The target, a DUF4145 domain-containing protein from Streptomyces: MPLPWNAAADQRLPFPVPDSRAHHFVTQYADMHELVKDLVVPAGVPEAAATVLSTTRELLRQSYYCYEFSTVAVMHSLIAVEIVLRDRIPDAGKKPLHQLIKQGADAGVLTERQAEYLDYGRKIRNGMAHGKTTHAAMPPAMAVPMVTTSFAIVSELCAAPA

The starting nanobody, numbered sequentially along its chain: EVQLVESGGGLVQPGGSLRLSCAASGFSEDSIGMSWVRQAPGKGLEWVATILRKLGLTDYVDSVKGRFTISRDNAKKSLYLQMNSLRAEDTAVYYCARLDLFIGPFAYRGQGTLVTVSS

Predicted complex (target, then binder):
């Protein structure tokens, strides 16, 4: 007997609708524009980092439809920081991010506060990679300032002389 | 410089309520917003709630949503956390933190106030 899946409408992934949690932090999708409009990719950023930052902003904006995108945006923003930080650290090579953060702080490339932020973001990323972090680790209200900080760090690193 | 002083912690039974306060001196217009974070014994910092300047946006970690309410009084330069339906898992040192553009959400925090939820 043939499979019956052509006998009725094929139900695949649903079309996107607002995440039920979105109304906790914004009224409408247009509000997400207000939250992210000032996240401007800085001039002079390497193309790879610029692409990551643009994607990060979009993930954060689209968290209206998928709440977990706010955490993914935070994690993704760290890739942009890592790209730029590797260009600023001698002998960066294949060093893991935690070593780059420590070396950047020791060398004065990062402030102590910037290093603390990056280390916190690294722990969130590592928790998710090991399946230990829930979607609630970085909701939009916290993800916005985290991503904003990543944009600011990239801007500062790309503006400073080598 | 920025000073943040938390108060209102204490010992409370499960199901009880506490209201935490944070006196924020040196408040800066550069601040993105304010947060409450907590640290349970032997664990790292956990974000609890944020109130942003943009849109007056508030949000909470899922484990406290519906039980905790963050608010601020700009005239008194104070931040509050109303904690209801407290559970043993809420036991932690609670810190208020200022969110700044280049510093990150946990950089400026006070000495903390201990909340113990126990029978």
């Amino acid at each position: 007997m043939p499979l019956p899946w052509n006998a009725a409408a094929d139900q695949r992934l649903p079309f996107p609708v607002p995440d039920s949690r979105a109304h906790h932090f914004v009224t409408q999708y247009a509000d997400m524009h207000e939250l992210v409009k000032d996240l401007v990719v800085p001039a002079g950023v390497p193309e790879a980092a610029a692409t990551v930052l643009s994607t990060t902003r979009e993930l954060l904006r689209q968290s209206y439809y998928c709440y977990e995108f706010s955490t993914v945006a935070v994690m993704h923003s760290l890739i942009a920081v890592e790209i730029v930080l590797r260009d600023r650290i001698p002998d960066a090579g294949k060093k893991p991010l935690h070593q780059l953060i420590k070396q950047g702080a020791d060398a004065g490339v990062l402030t102590e506060r910037q290093a603390e932020y990056l280390d916190y973001g690294r722990k969130i990323r590592n928790g998710m990679a090991h399946g230990k972090t829930t979607h609630a680790a970085m909701p939009p209200a916290m993800a916005v300032p985290m991503v904003t900080t990543s944009f600011a760090i990239v801007s500062e690193l790309c503006a400073a002389p080598a | 410089e920025v000073q943040l002083v938390e108060s209102g912690g204490g010992l409370v039974q499960p199901g009880g309520s506490l209201r935490l306060s944070c006196a924020a001196s040196g408040f800066s217009e550069d601040s993105i917003g304010m947060s409450w974070v907590r640290q349970a014994p032997g664990k790292g910092l956990e974000w609890v709630a944020t109130i942003l300047r943009k849109l007056g946006l508030t949000d909470y970690v899922d484990s406290v949503k519906g039980r905790f309410t963050i608010s601020r009084d700009n005239a008194k330069k104070s931040l509050y956390l109303q904690m209801n339906s407290l559970r043993a898992e809420d036991t932690a040192v609670y810190y208020c933190a200022r969110l700044d553009l280049f510093i990150g959400p946990f950089a400026y925090r006070g000495q903390g106030t201990l909340v113990t939820v126990s029978s």

The site was mostly helical. The nanobody's CDR2 lay against target F25, the D31 to D38 stretch, Y67 and A141. CDR1 met target P145 and T148, while CDR3 covered target residues between M142 and E156 and reached across to R113 and Y120. All structures and binding outcomes here were computed, not measured, and may be mistaken.

Round 1 tried T50R in CDR2, and in silico, affinity fell far below that of the start, which remained the template (the best design so far). T50 had rested against target A141, whereas the arginine variant could not be placed reliably. A long, charged side chain probably did not fit such a close, nonpolar contact.

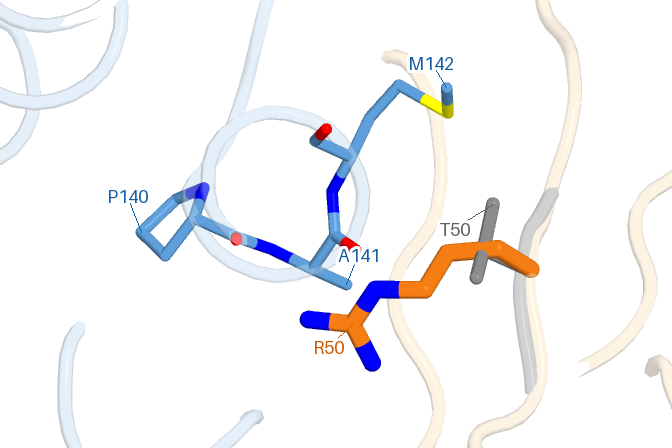
T50R overlaid on the earlier pose near target P140, A141 and M142, with the old side chain gray, the new one orange and target residues blue. Each close-up shows one of several predicted models, with close polar atoms joined by dashes; the text counts only contacts that most of the models share.

Round 2 introduced T50K with F102M in CDR3, which was predicted to lower binding sharply. The template's T50 touched target A141 and its F102 touched target A152 and E156, but the variant gave no dependable pose. Lysine may have repeated arginine's problem, though neither substitution was tested alone.

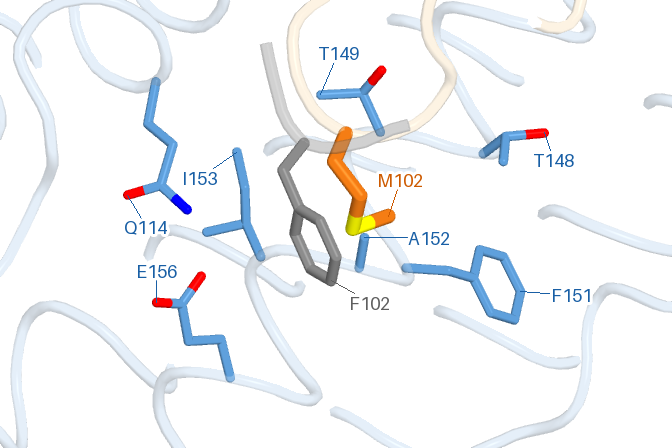
F102M overlaid on the earlier pose near target A152, I153 and E156.

In round 3, L57A in CDR2 was highly beneficial for predicted binding and became the template. Leucine had contacted target F25, L35 and A141. Alanine kept only F25, which binder L52 now reached too, while binder D59 and F102 lost touch with target A141 and A152, respectively. An improvement despite lost contacts suggested that leucine had been crowding the interface.

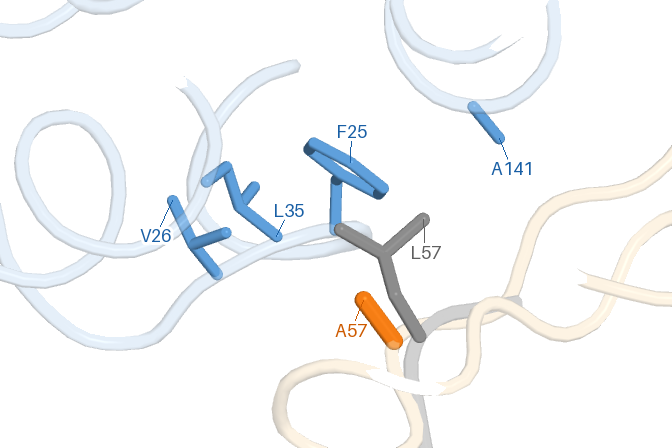
L57A beside target F25, V26, L35 and A141.

Round 4 tested K54Y in CDR2, and computed affinity declined relative to the template. Lysine had formed a salt bridge with target D38 and a hydrogen bond to the backbone of target E34. Tyrosine hydrogen-bonded to target D31 instead, the pose shifted, and binder L55 came away from target E34 and L35. This acidic patch seemed better served by a positive charge.

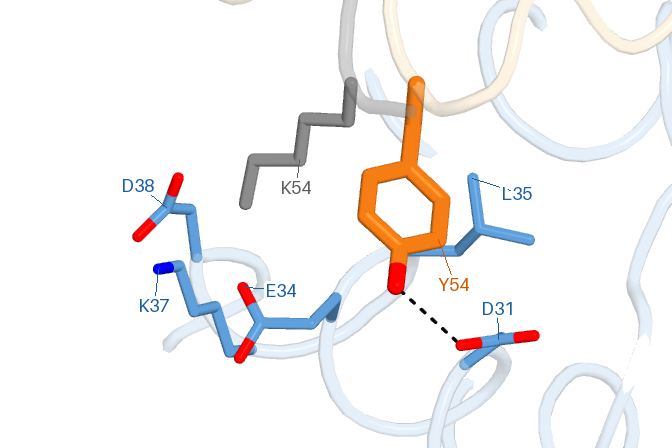
K54Y beside target D31, E34, L35 and D38.

Introducing G104P into CDR3 in round 5 raised predicted binding, and it was carried forward. Glycine had only grazed target Y117, whereas proline settled against target E116 and Y120. Nearby, binder L99, L101 and F102 gained contacts with target M142, T149 and R113, respectively. Added nonpolar surface, a stiffer loop or both could account for the gain.

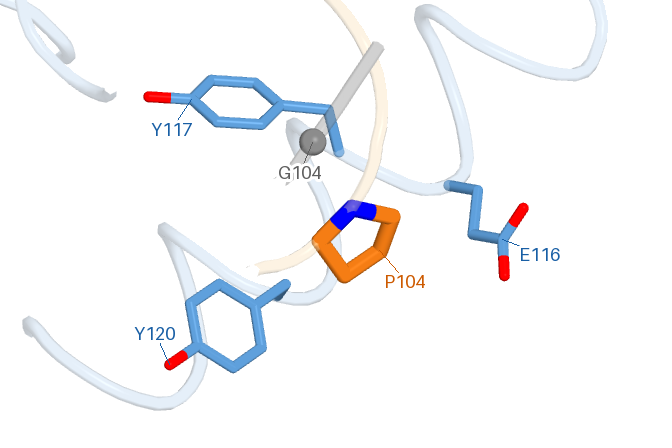
G104P beside target E116, Y117 and Y120.

As far as modelled binding went, L101I in round 6 was neutral, so the template kept leucine. Both isomers sat against target T148 and T149, suggesting that this CDR3 position tolerated a change in branching.

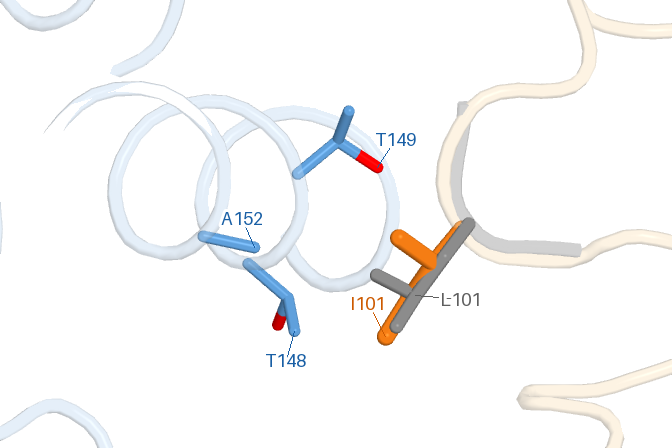
L101I beside target T148, T149 and A152.

Round 7 made the reversion A57L, and in silico, affinity dropped below the template's. Leucine added target V26 and L35 to alanine's single partner, F25. As in round 3, touching more of the target did not help, plausibly because space was tight.

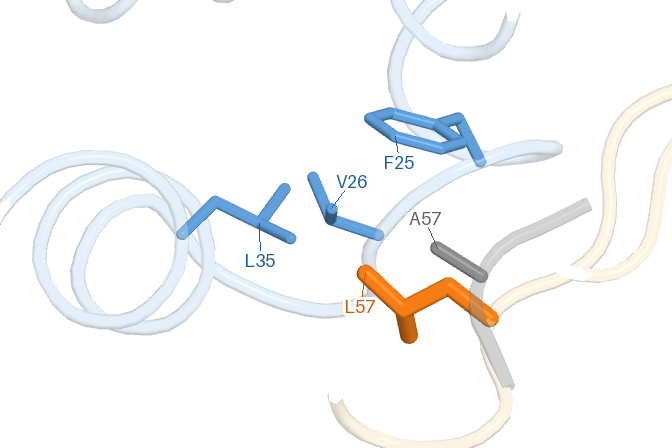
A57L beside target F25, V26 and L35.

Putting L55D into CDR2 in round 8 was predicted to weaken binding greatly. Leucine had lain across target D31, E34 and L35. The variant adopted a different pose, with aspartate hydrogen-bonded to target H24. Repulsion from the acidic patch and the loss of hydrophobic packing were the likely causes.

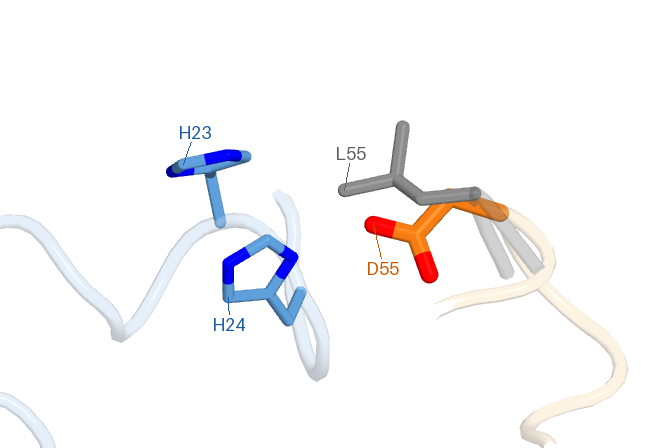
L55D near target H23 and H24, with the old binder overlaid on the new pose.

In round 9, I32L in CDR1 benefited predicted binding and joined the template. Both side chains contacted target P145 and T148, so the contacts did not explain the gain. Leucine's shape may simply have fitted that surface better.

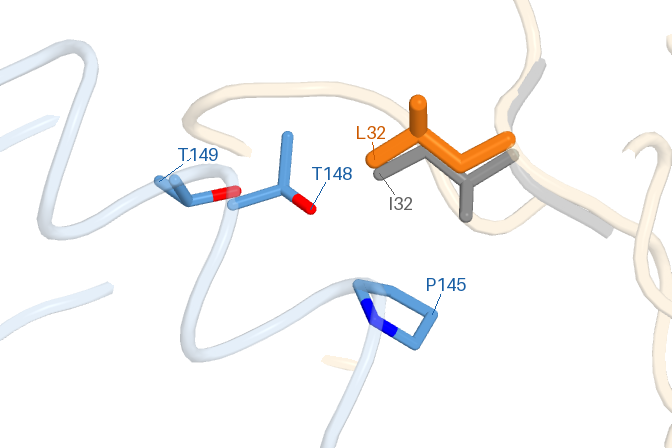
I32L beside target P145, T148 and T149.

Round 10 tried D59Y in CDR2, and computed affinity fell far below the template's. Aspartate had hydrogen-bonded to target Y67 and leaned on target F25. No trustworthy pose emerged with tyrosine, whose bulky ring probably could not reproduce that compact polar contact.

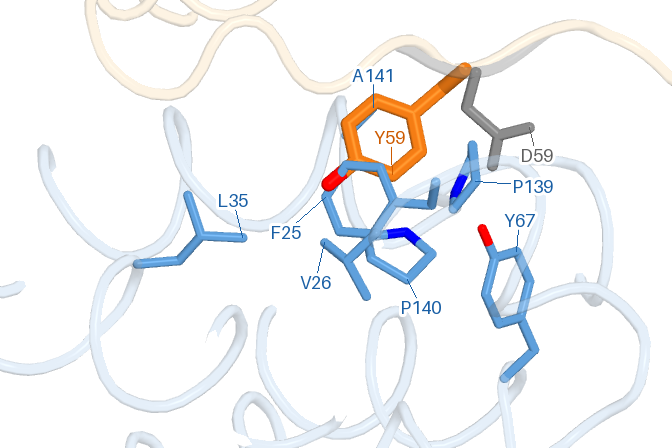
D59Y overlaid on the earlier pose near target F25, Y67 and P139.

Introducing L99D and P104G together into CDR3 in round 11 lowered predicted binding. L99 had covered target M142 and P145, but aspartate only brushed P145. P104 had met target E116, Y117 and Y120, but glycine hardly reached the target. Both substitutions removed nonpolar packing, so either could have been responsible.

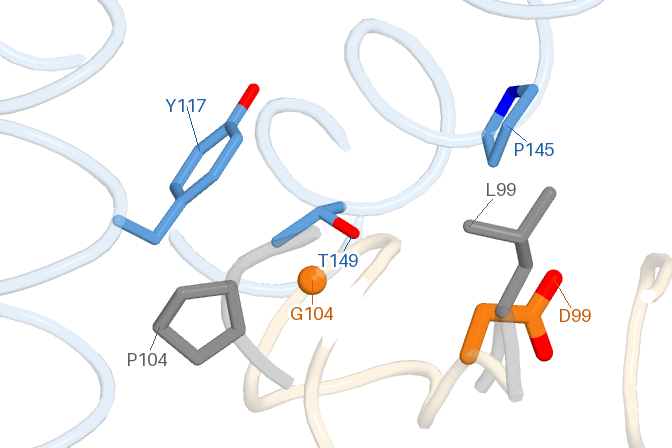
L99D and P104G near target Y117, P145 and T149, with the old binder overlaid on the new pose.

Round 12 paired T58E in CDR2 with P104V in CDR3, a combination that was beneficial for modelled binding and became the template. Position 58 skimmed target H24 and F25 before and after, and valine retained target E116 and Y120 but not Y117. Binder framework residue K65 gained target H24, while binder F102 lost target T149. These changes offered no clear explanation, and neither substitution could be credited alone.

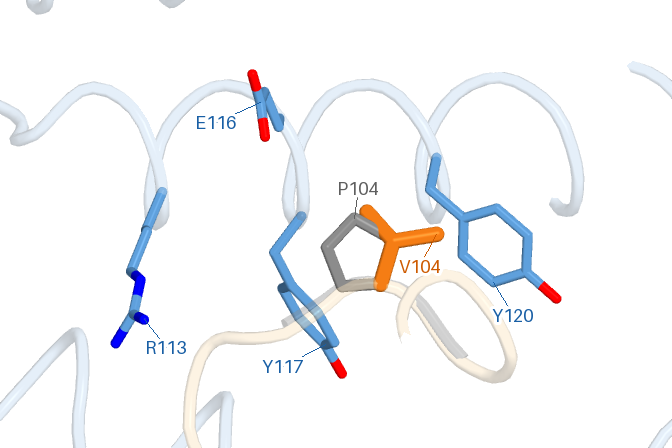
P104V beside target R113, E116, Y117 and Y120.

Round 13 combined D59A with L101F, and in silico, affinity declined steeply. In the template, D59 met target F25 and Y67, and L101 met target T148, T149 and A152. The variant had no reliable pose. Losing the hydrogen bond to target Y67 would be consistent with round 10, but the larger ring at binder position 101 might also have hurt.

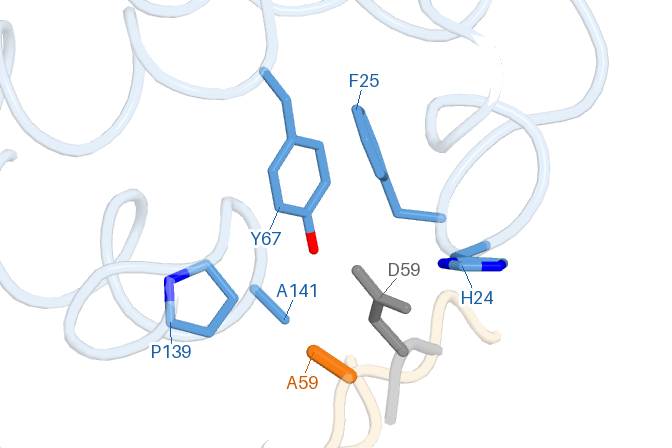
D59A beside target F25, Y67, P139 and A141.

Introducing A57F in round 14 was predicted to reduce binding severely. The ring extended beyond target F25 to V26, D31 and L35, but binder L32, L52 and L99 lost contact with target T148, F25 and P145, respectively. Bulk here appeared to prop the rest of the interface away, in line with alanine's advantage over leucine.

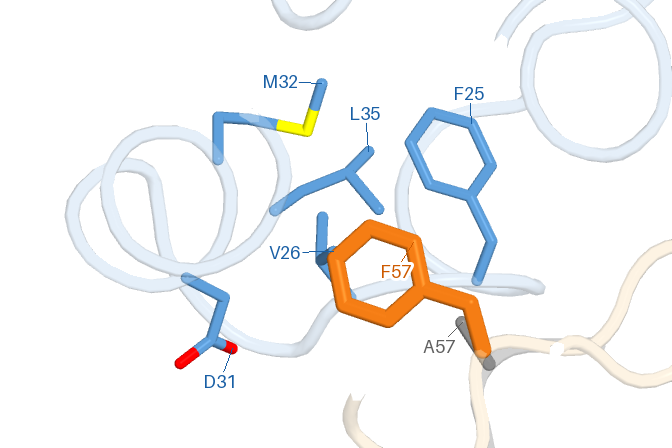
A57F beside target F25, V26, D31 and L35.

For predicted binding, L55G in round 15 was detrimental. Leucine's packing against target D31, E34 and L35 disappeared, and glycine made no lasting contact. Binder A57 picked up target L35, but binder L32 and L99 lost target T148 and P145. With no charge added this time, the result suggested that leucine's packing mattered in itself.

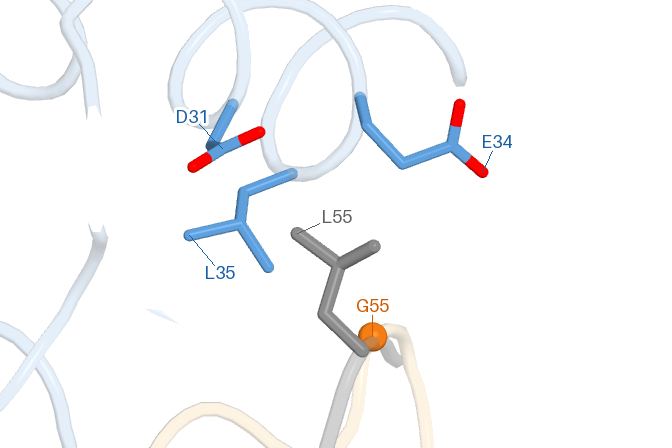
L55G beside target D31, E34 and L35.

Round 16 tested E58V, and computed affinity was on par with the template, which kept glutamate. Either residue lay at the fringe of target H24 and F25, though binder F102 regained target T149. This tolerance hinted, without proving it, that P104V had mattered more in round 12.

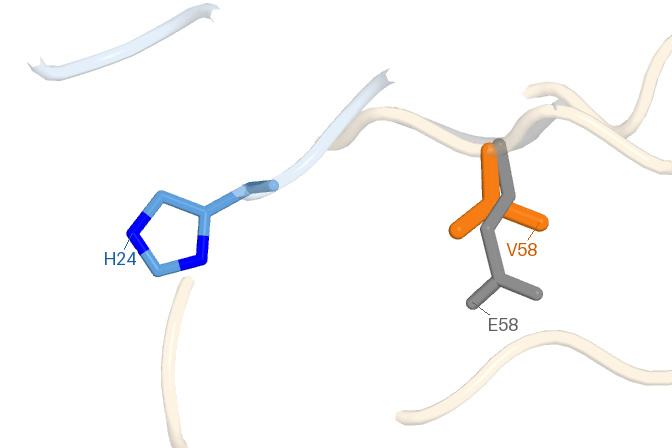
E58V beside target H24.

Introducing P105G into CDR3 in round 17 lowered modelled binding. Proline had nestled among target Y120, M142 and M146, whereas glycine kept only a glancing contact with Y120. Other contacts rearranged, with binder V104 trading target E116 for Y117. The ring probably filled a hydrophobic recess and helped hold the loop's shape.

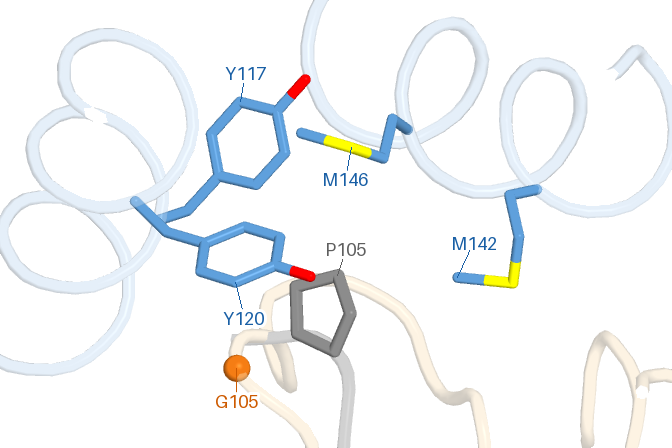
P105G beside target Y117, Y120, M142 and M146.

The best design overall was the round 12 template, carrying I32L, L57A, T58E and G104V relative to the start. It was predicted to bind far better than the start, and its interface was modelled with confidence.

Its sequence: EVQLVESGGGLVQPGGSLRLSCAASGFSEDSLGMSWVRQAPGKGLEWVATILRKLGAEDYVDSVKGRFTISRDNAKKSLYLQMNSLRAEDTAVYYCARLDLFIVPFAYRGQGTLVTVSS

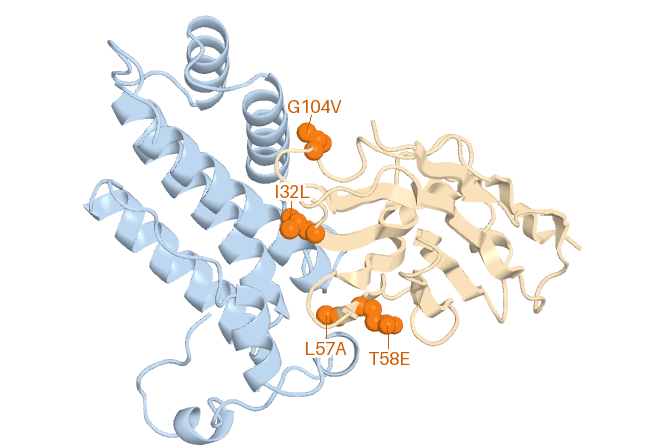
The whole final complex, with the target pale blue, the binder pale orange and side chains that differ from the start as orange spheres.

Taken together, the predictions favored a hydrophobic face against target A141 to A152, supplied by binder L32, W47, L52, L99, L101, F102 and P105. Leucine did better than isoleucine at binder position 32, either served at 101, and proline or valine at 104 reached target E116 and Y120. In CDR2, they favored threonine at 50, lysine at 54 for target D38, leucine at 55 against target L35, a small alanine at 57 beside target F25, and aspartate at 59 for target Y67. Binder position 58 was permissive.

The substitutions to avoid in the binder, by the same predictions, were long positive residues at 50, tyrosine at 54 or 59, aspartate at 55, bulk at 57, and glycine at 55 or 105.